# Editing a nanobody against a four-helix bundle

The nanobody covered a helical surface on its target, a four-helix bundle protein from Bacteroidota. One stretch of this surface was rich in acidic side chains surrounding a tyrosine, while another mixed aliphatic and polar residues.

Target sequence: MADFINKLKIVEEEADESIYFLELITELEPDVKLKTAVLAKEGNELLAIIVSSINTSRKKLFNQKSKI

Starting nanobody: QVQLQESGGGLVQAGGSLRLSCAASGRSFSRYNMGWFRKAPGKEREFVAAIKRVSGSTYYADSVKGRFAFSRDNAKNTVYLQMNSLKPEDTAVYYCVASRVPIDEDNPTDETGYWGQGTQVTVSS

Modelled complex:
């Protein structure tokens, strides 16, 4: 459980960084704005799944440790 | 991870103003979209306002447009909701939320957002 959470957090951070740069490009580069906005939207959908998986896994880990 | 603490709620007469603050602790505050939602008794939690992380664009629920102003100070890891011309219908617990994904009426969910504990706003007639 803890190792799974750690691996997902690495994926979350890398995905977020990529989407963040796509958002920056969307603001700075008119020629590619539509393409980068579409990619950022798709990336945000995937990132929502990753974040939800982390939070669900943390709730399970917390419940296991708090049963004392 | 980001932890959020709201403040600035209280009791105010209709027509009055309040400024809510939401202070964030943790790293990478500038990497989060920020939002405000509110929950009144007997109603579902509803979207109030959002501010996008990169563009700084602000978005408001129709019920608060022109009365509320959302602002962000990344140097202080804080966002503010200036609430003017308050109405009894604005009475609610106001929640600050942080999300790496965009915030709107349907996002974030409890699983995808980091939520504060809320601050009570009460508007008397």
């Amino acid at each position: 459980m803890a190792d799974f959470i750690n691996k997902l957090k690495i994926v979350e951070e890398e995905a977020d960084e990529s989407i963040y740069f796509l958002e920056l490009i969307t603001e700075l580069e008119p020629d590619v704005k539509l393409k980068t906005a579409v990619l950022a939207k798709e990336g945000n959908e995937l990132l929502a799944i990753i974040v939800s998986s982390i939070n669900t896994s943390r709730k399970k880990l917390f419940n296991q440790k708090s049963k004392i | 991870q980001v932890q959020l603490q709201e403040s600035g709620g209280g009791l105010v007469q209709a027509g009055g103003s309040l400024r809510l603050s939401c202070a964030a602790s943790g790293r990478s505050f500038s990497r989060y979209n920020m939002g405000w939602f509110r929950k009144a008794p007997g109603k579902e939690r509803e979207f109030v306002a959002a501010i996008k992380r990169v563009s700084g664009s602000t978005y408001y629920a129709d019920s608060v447009k022109g009365r509320f102003a959302f602002s962000r100070d990344n140097a202080k890891n804080t966002v503010y909701l200036q609430m003017n011309s308050l109405k009894p219908e604005d009475t609610a617990v106001y929640y600050c939320v942080a999300s790496r994904v965009p915030i709107d009426e349907d996002n974030p969910t409890d699983e995808t957002g980091y939520w504060g504990q809320g601050t009570q706003v009460t508007v008397s007639s």

All structures and binding outcomes here were computed rather than measured. Numbering runs sequentially along each chain and follows no antibody scheme. Every edit was made in the binder's recognition loops (CDRs), working from the running best, initially the starting design.

## Arginine 31 to lysine, arginine 100 to phenylalanine

Arg31 in CDR1 formed salt bridges with target Glu13 and Asp16 and lay against Glu17 and Tyr20. Arg100 in CDR3 paired with target Glu12, Glu13 and Asp16. The variant ranked far worse and could not be placed reliably. Removing a positive charge beside these acids may have contributed, though neither edit was isolated.

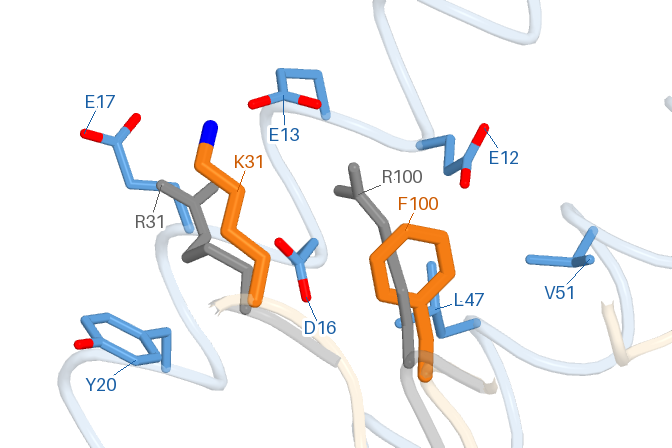
Arginine 31 to lysine and arginine 100 to phenylalanine, overlaid on the earlier pose, with old side chains gray, new ones orange and target residues, including Glu13, Asp16 and Tyr20, blue. Only one of the repeated predictions is pictured each time, with dashes for its possible hydrogen bonds; some don't hold up in repeat predictions, and the text doesn't count them.

## Arginine 31 to histidine, serine 55 to aspartate

Arg31 paired with target acids, and Ser55 in CDR2 touched target Glu27. The edits were predicted to weaken binding greatly, and no dependable complex emerged. Histidine is mostly neutral and aspartate negative, so both plausibly made the binder less suited to an acidic surface.

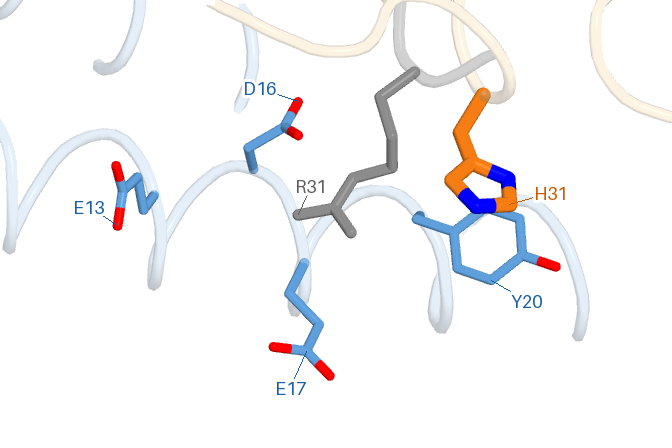
Arginine 31 to histidine, near target Glu13, Asp16 and Tyr20.

## Arginine 31 to tyrosine, glutamate 111 to tyrosine

Arg31 reached target Glu13 and Asp16, while Glu111 in CDR3 touched target Ser52 and made a backbone hydrogen bond with Asn55. A large predicted loss followed, with the binder's position uncertain. Tyrosine cannot replace arginine's salt bridges, but either edit could have been responsible.

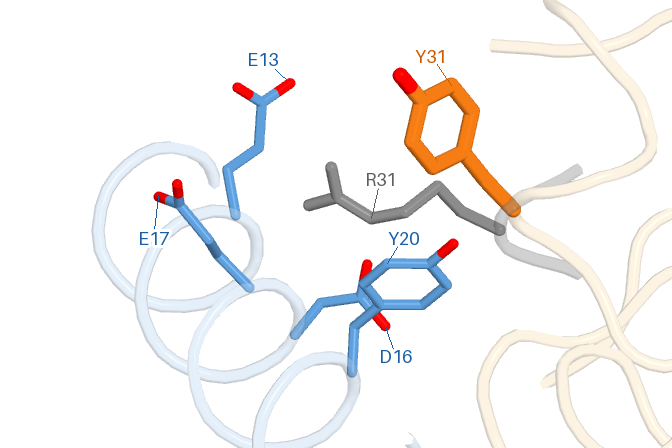
Arginine 31 to tyrosine, near target Glu13, Asp16 and Tyr20.

## Arginine 100 to lysine

Arg100 bridged target Glu12, Glu13 and Asp16. The variant ranked about level with the running best and was not kept. Lysine retained only Asp16, and binder Arg31 and Thr112 lost touch with target Glu17 and Ala48, respectively. A positive charge reaching Asp16 apparently sufficed here.

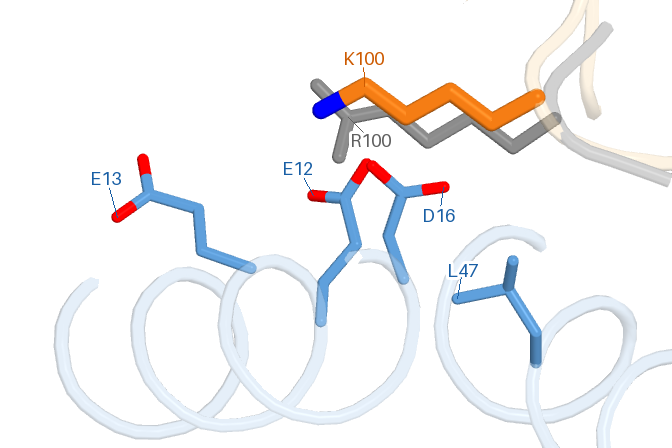
Arginine 100 to lysine, near target Glu12, Glu13 and Asp16.

## Valine 54 to lysine, arginine 100 to lysine

Val54 in CDR2 nestled against target Tyr20, Glu23 and Leu24, and Arg100 faced the acidic cluster. The pair was expected to reduce affinity sharply and gave no trustworthy placement. Since Lys100 alone was tolerated, the likelier cause was Lys54, a long, charged residue at a largely nonpolar contact.

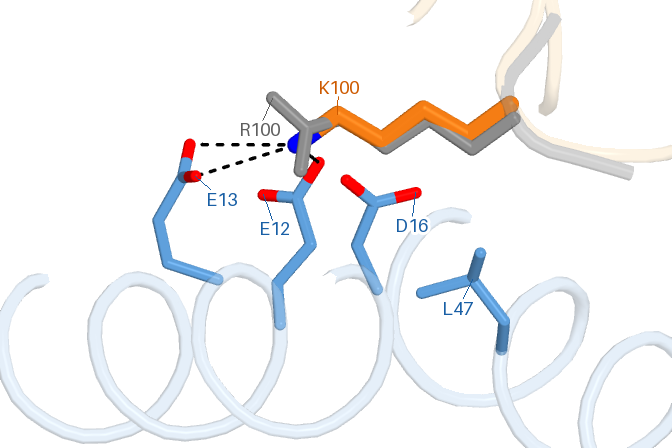
Arginine 100 to lysine, with target Glu12, Glu13, Asp16 and Leu47.

## Arginine 31 to phenylalanine, proline 102 to glutamine

Arg31 lay against target Tyr20 amid the acids, and Pro102 in CDR3 touched target Asn44. The variant was far inferior by the score, and its contacts were unresolved. An aromatic neighbour for Tyr20 may have been a poor exchange for charge, although glutamine's share was unknown.

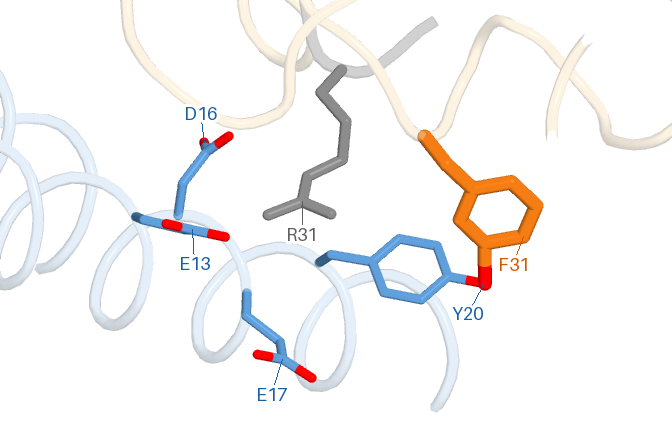
Arginine 31 to phenylalanine, near target Asp16, Glu17 and Tyr20.

## Arginine 53 to tryptophan

Arg53 in CDR2 formed salt bridges with target Asp16 and Glu23 and rested against Tyr20. This single edit was predicted to weaken binding greatly, leaving no credible complex. Tryptophan's rigid, neutral ring probably could not substitute for a flexible cation spanning those acids.

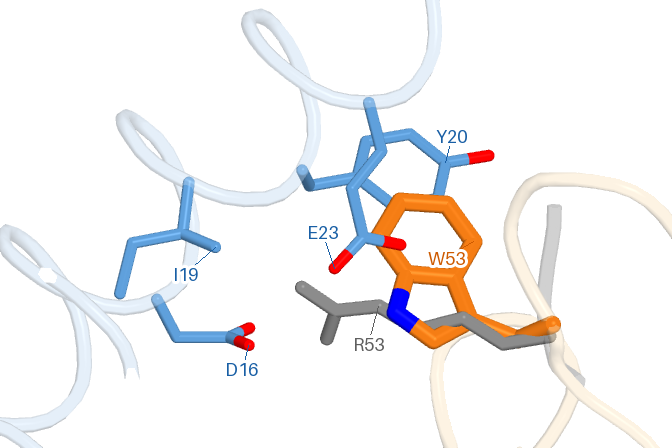
Arginine 53 to tryptophan, overlaid on the earlier pose near target Asp16, Tyr20 and Glu23.

## Valine 54 to asparagine, proline 102 to phenylalanine

Val54 contacted target Tyr20, Glu23 and Leu24, while Pro102 met target Asn44. The variant ranked far worse, with no settled orientation. Polar asparagine may have suited valine's niche poorly, but its effect could not be separated from phenylalanine's.

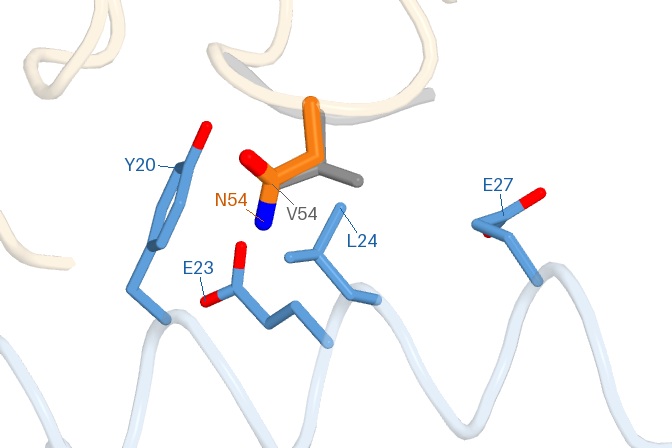
Valine 54 to asparagine, overlaid on the earlier pose near target Tyr20, Glu23 and Leu24.

## Arginine 31 to glutamate, serine 55 to arginine

Arg31 paired with target Glu13 and Asp16, and Ser55 bordered target Glu27. The result was a large predicted loss and an uncertain interface. The acids probably repelled the new glutamate, and any attraction between binder Arg55 and target Glu27 did not compensate.

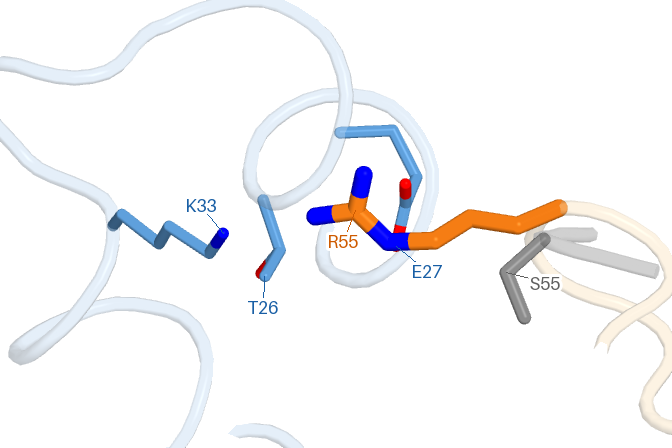
Serine 55 to arginine, overlaid on the earlier pose near target Thr26, Glu27 and Lys33.

## Arginine 100 to serine

Arg100 reached target Glu12, Glu13 and Asp16. Serine was expected to reduce affinity greatly, and the binder could not be positioned with confidence. Given that lysine was tolerated, this position seemed to need positive charge, length or both.

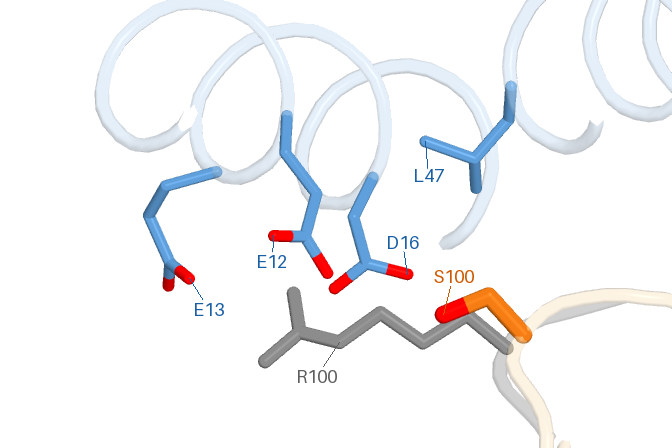
Arginine 100 to serine, overlaid on the earlier pose near target Glu12, Glu13 and Asp16.

## Tyrosine 114 to threonine

Tyr114 in CDR3 only grazed target Glu12. Predicted binding was essentially unchanged, and the edit was not kept. Threonine made no consistent target contact, and binder Ser55 lost touch with target Glu27, suggesting that both contacts were peripheral.

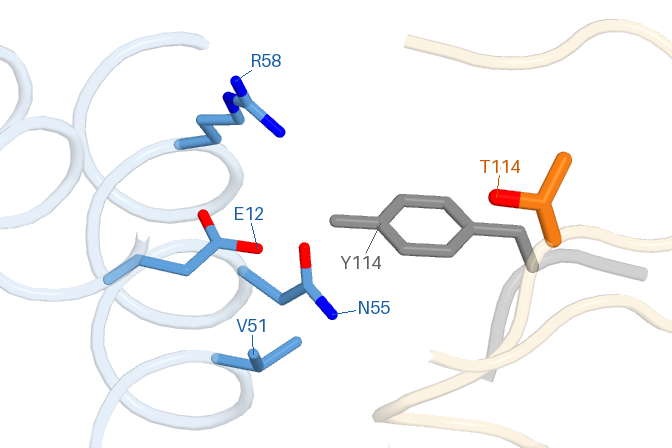
Tyrosine 114 to threonine, with target Glu12, Val51 and Asn55.

## Threonine 112 to phenylalanine

Thr112 in CDR3 rested against target Ala48. The variant ranked about the same, so the starting design remained the running best. Phenylalanine met target Val51, and binder Val54 and Glu111 gained contact with target Glu27 and Asn55, respectively. Binder Arg100 lost its bridge to target Glu12, so the changes may have cancelled out.

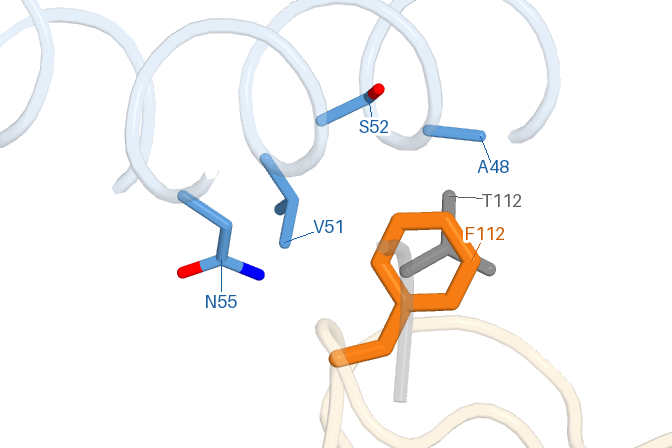
Threonine 112 to phenylalanine, near target Ala48, Val51 and Asn55.

## Proline 102 to tyrosine

Pro102 touched target Asn44. The edit was predicted to strengthen binding, and the variant became the running best. Tyrosine kept that contact, added a backbone hydrogen bond with Asn44, and lay against and hydrogen-bonded to target Glu23. Binder Arg100 also gained a backbone hydrogen bond with Asn44, while Arg31 lost touch with target Glu17.

The long phenolic side chain probably helped by spanning the two stretches of the site. Replacing proline also frees a backbone amide and may have let the loop settle against the helix.

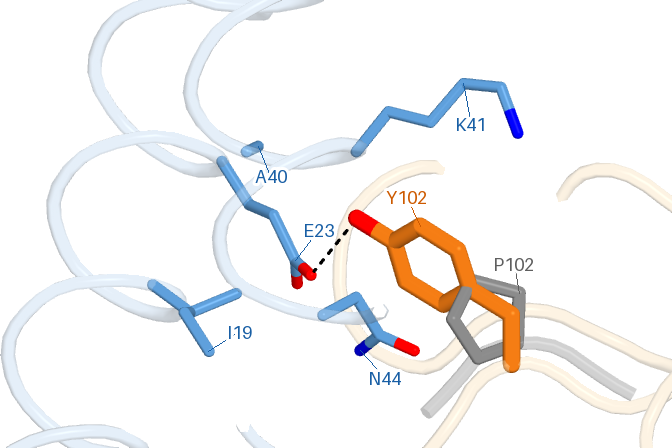
Proline 102 to tyrosine, near target Ile19, Glu23 and Asn44.

## Arginine 53 to alanine, tyrosine 102 to leucine

Arg53 bridged target Asp16 and Glu23, and the newly adopted Tyr102 also bonded to Glu23. The variant was far inferior by the score and lacked a reliable placement. Neither new side chain can hydrogen-bond to a carboxylate, which plausibly left Glu23 without a partner.

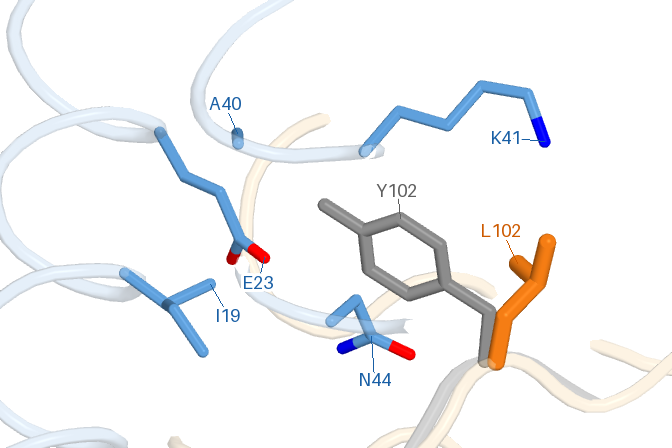
Tyrosine 102 to leucine, overlaid on the earlier pose near target Glu23 and Asn44.

## Arginine 31 to leucine, arginine 53 to histidine

In the running best, both arginines paired with target Asp16 and flanked Tyr20, with Arg53 also reaching target Glu23. The edits brought a large predicted loss, and no clear binding mode remained. Stripping positive charge from around Asp16 was the likely cause.

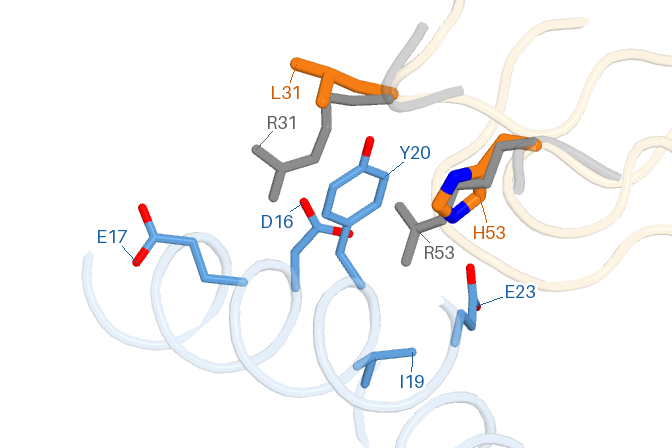
Arginine 31 to leucine and arginine 53 to histidine, overlaid on the earlier pose near target Asp16, Tyr20 and Glu23.

## Arginine 100 to lysine, threonine 112 to aspartate

Arg100 engaged target Glu12, Glu13, Asp16 and Asn44, while Thr112 now touched target Val51. The pair was expected to enhance affinity and joined Tyr102 in the running best.

Lysine kept the Asp16 salt bridge and the backbone bond with Asn44. Aspartate stayed against Val51 and hydrogen-bonded to target Asn55, against which binder Glu111 now also rested. Lys100 had made little difference earlier, which pointed toward Asp112, but neither edit was tried alone alongside Tyr102.

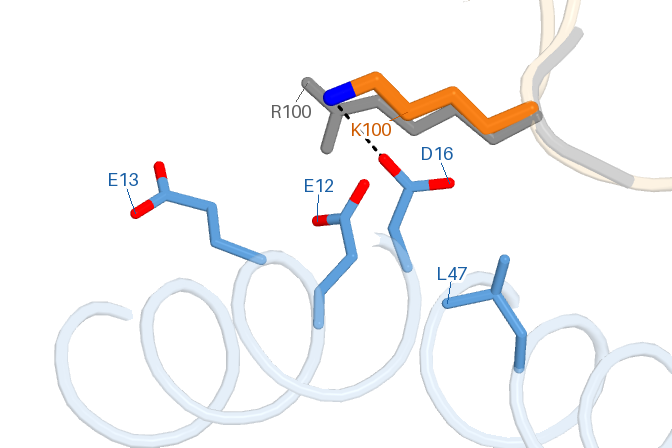
Arginine 100 to lysine, near target Glu12, Glu13 and Asp16.

## Tyrosine 102 to tryptophan, aspartate 112 to serine

Tyr102 hydrogen-bonded to target Glu23, and Asp112 to target Asn55. The variant ranked far worse and was dropped. Tryptophan kept only the backbone bond with target Asn44, and serine only the contact with target Val51. Binder Lys100 lost its bond with Asn44, and Glu111 its contact with Asn55. The missing hydrogen bonds probably mattered, though neither edit could be singled out.

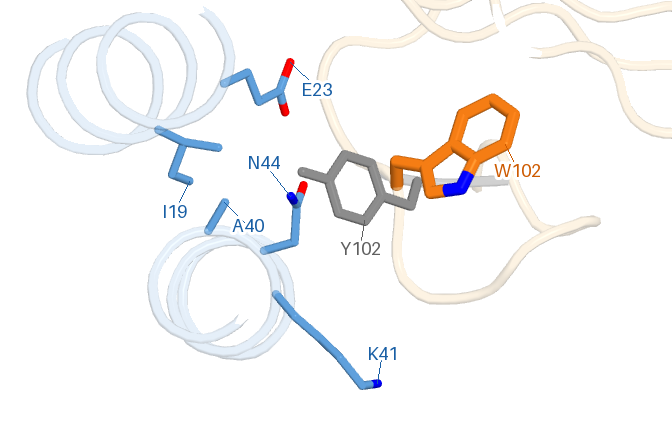
Tyrosine 102 to tryptophan, near target Ile19, Glu23 and Asn44.

## The final design and what the target favored

The best design overall carried arginine 100 to lysine, proline 102 to tyrosine and threonine 112 to aspartate. It ranked far better than the start, and its interface was predicted with moderate confidence.

Final nanobody: QVQLQESGGGLVQAGGSLRLSCAASGRSFSRYNMGWFRKAPGKEREFVAAIKRVSGSTYYADSVKGRFAFSRDNAKNTVYLQMNSLKPEDTAVYYCVASKVYIDEDNPTDEDGYWGQGTQVTVSS

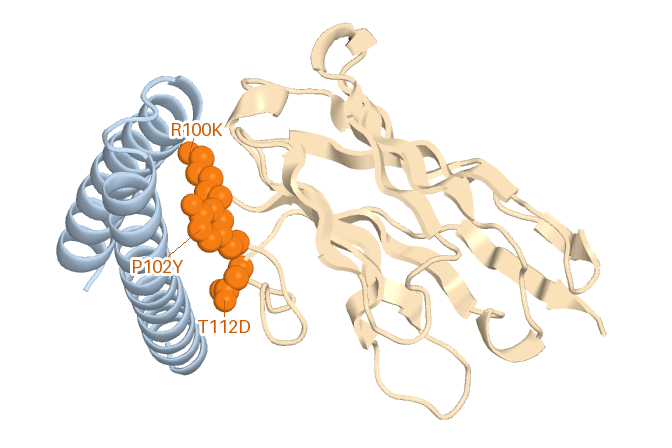
The final complex, with the target pale blue, the binder pale orange and side chains that differ from the start as orange spheres.

The predictions favored long, positive binder side chains around target Asp16: arginine at 31 and 53, and arginine or lysine at 100. Single edits supported this at 53 and 100, whereas position 31 was only changed in pairs, all of which ranked far worse, even with lysine there. Compact, nonpolar Val54 appeared to suit target Tyr20 and Leu24.

In CDR3, the predictions favored tyrosine at 102, linking target Glu23 and Asn44, and probably aspartate at 112, bonding to target Asn55. Binder Val101, never edited, covered target Leu47 and Ala48, and binder Glu111 paired with target Lys59. The changes to avoid, by these predictions, were neutralizing or reversing the charges facing the acidic stretch and, less certainly, putting polar residues at 54 or giving up the hydrogen bonds at 102 and 112.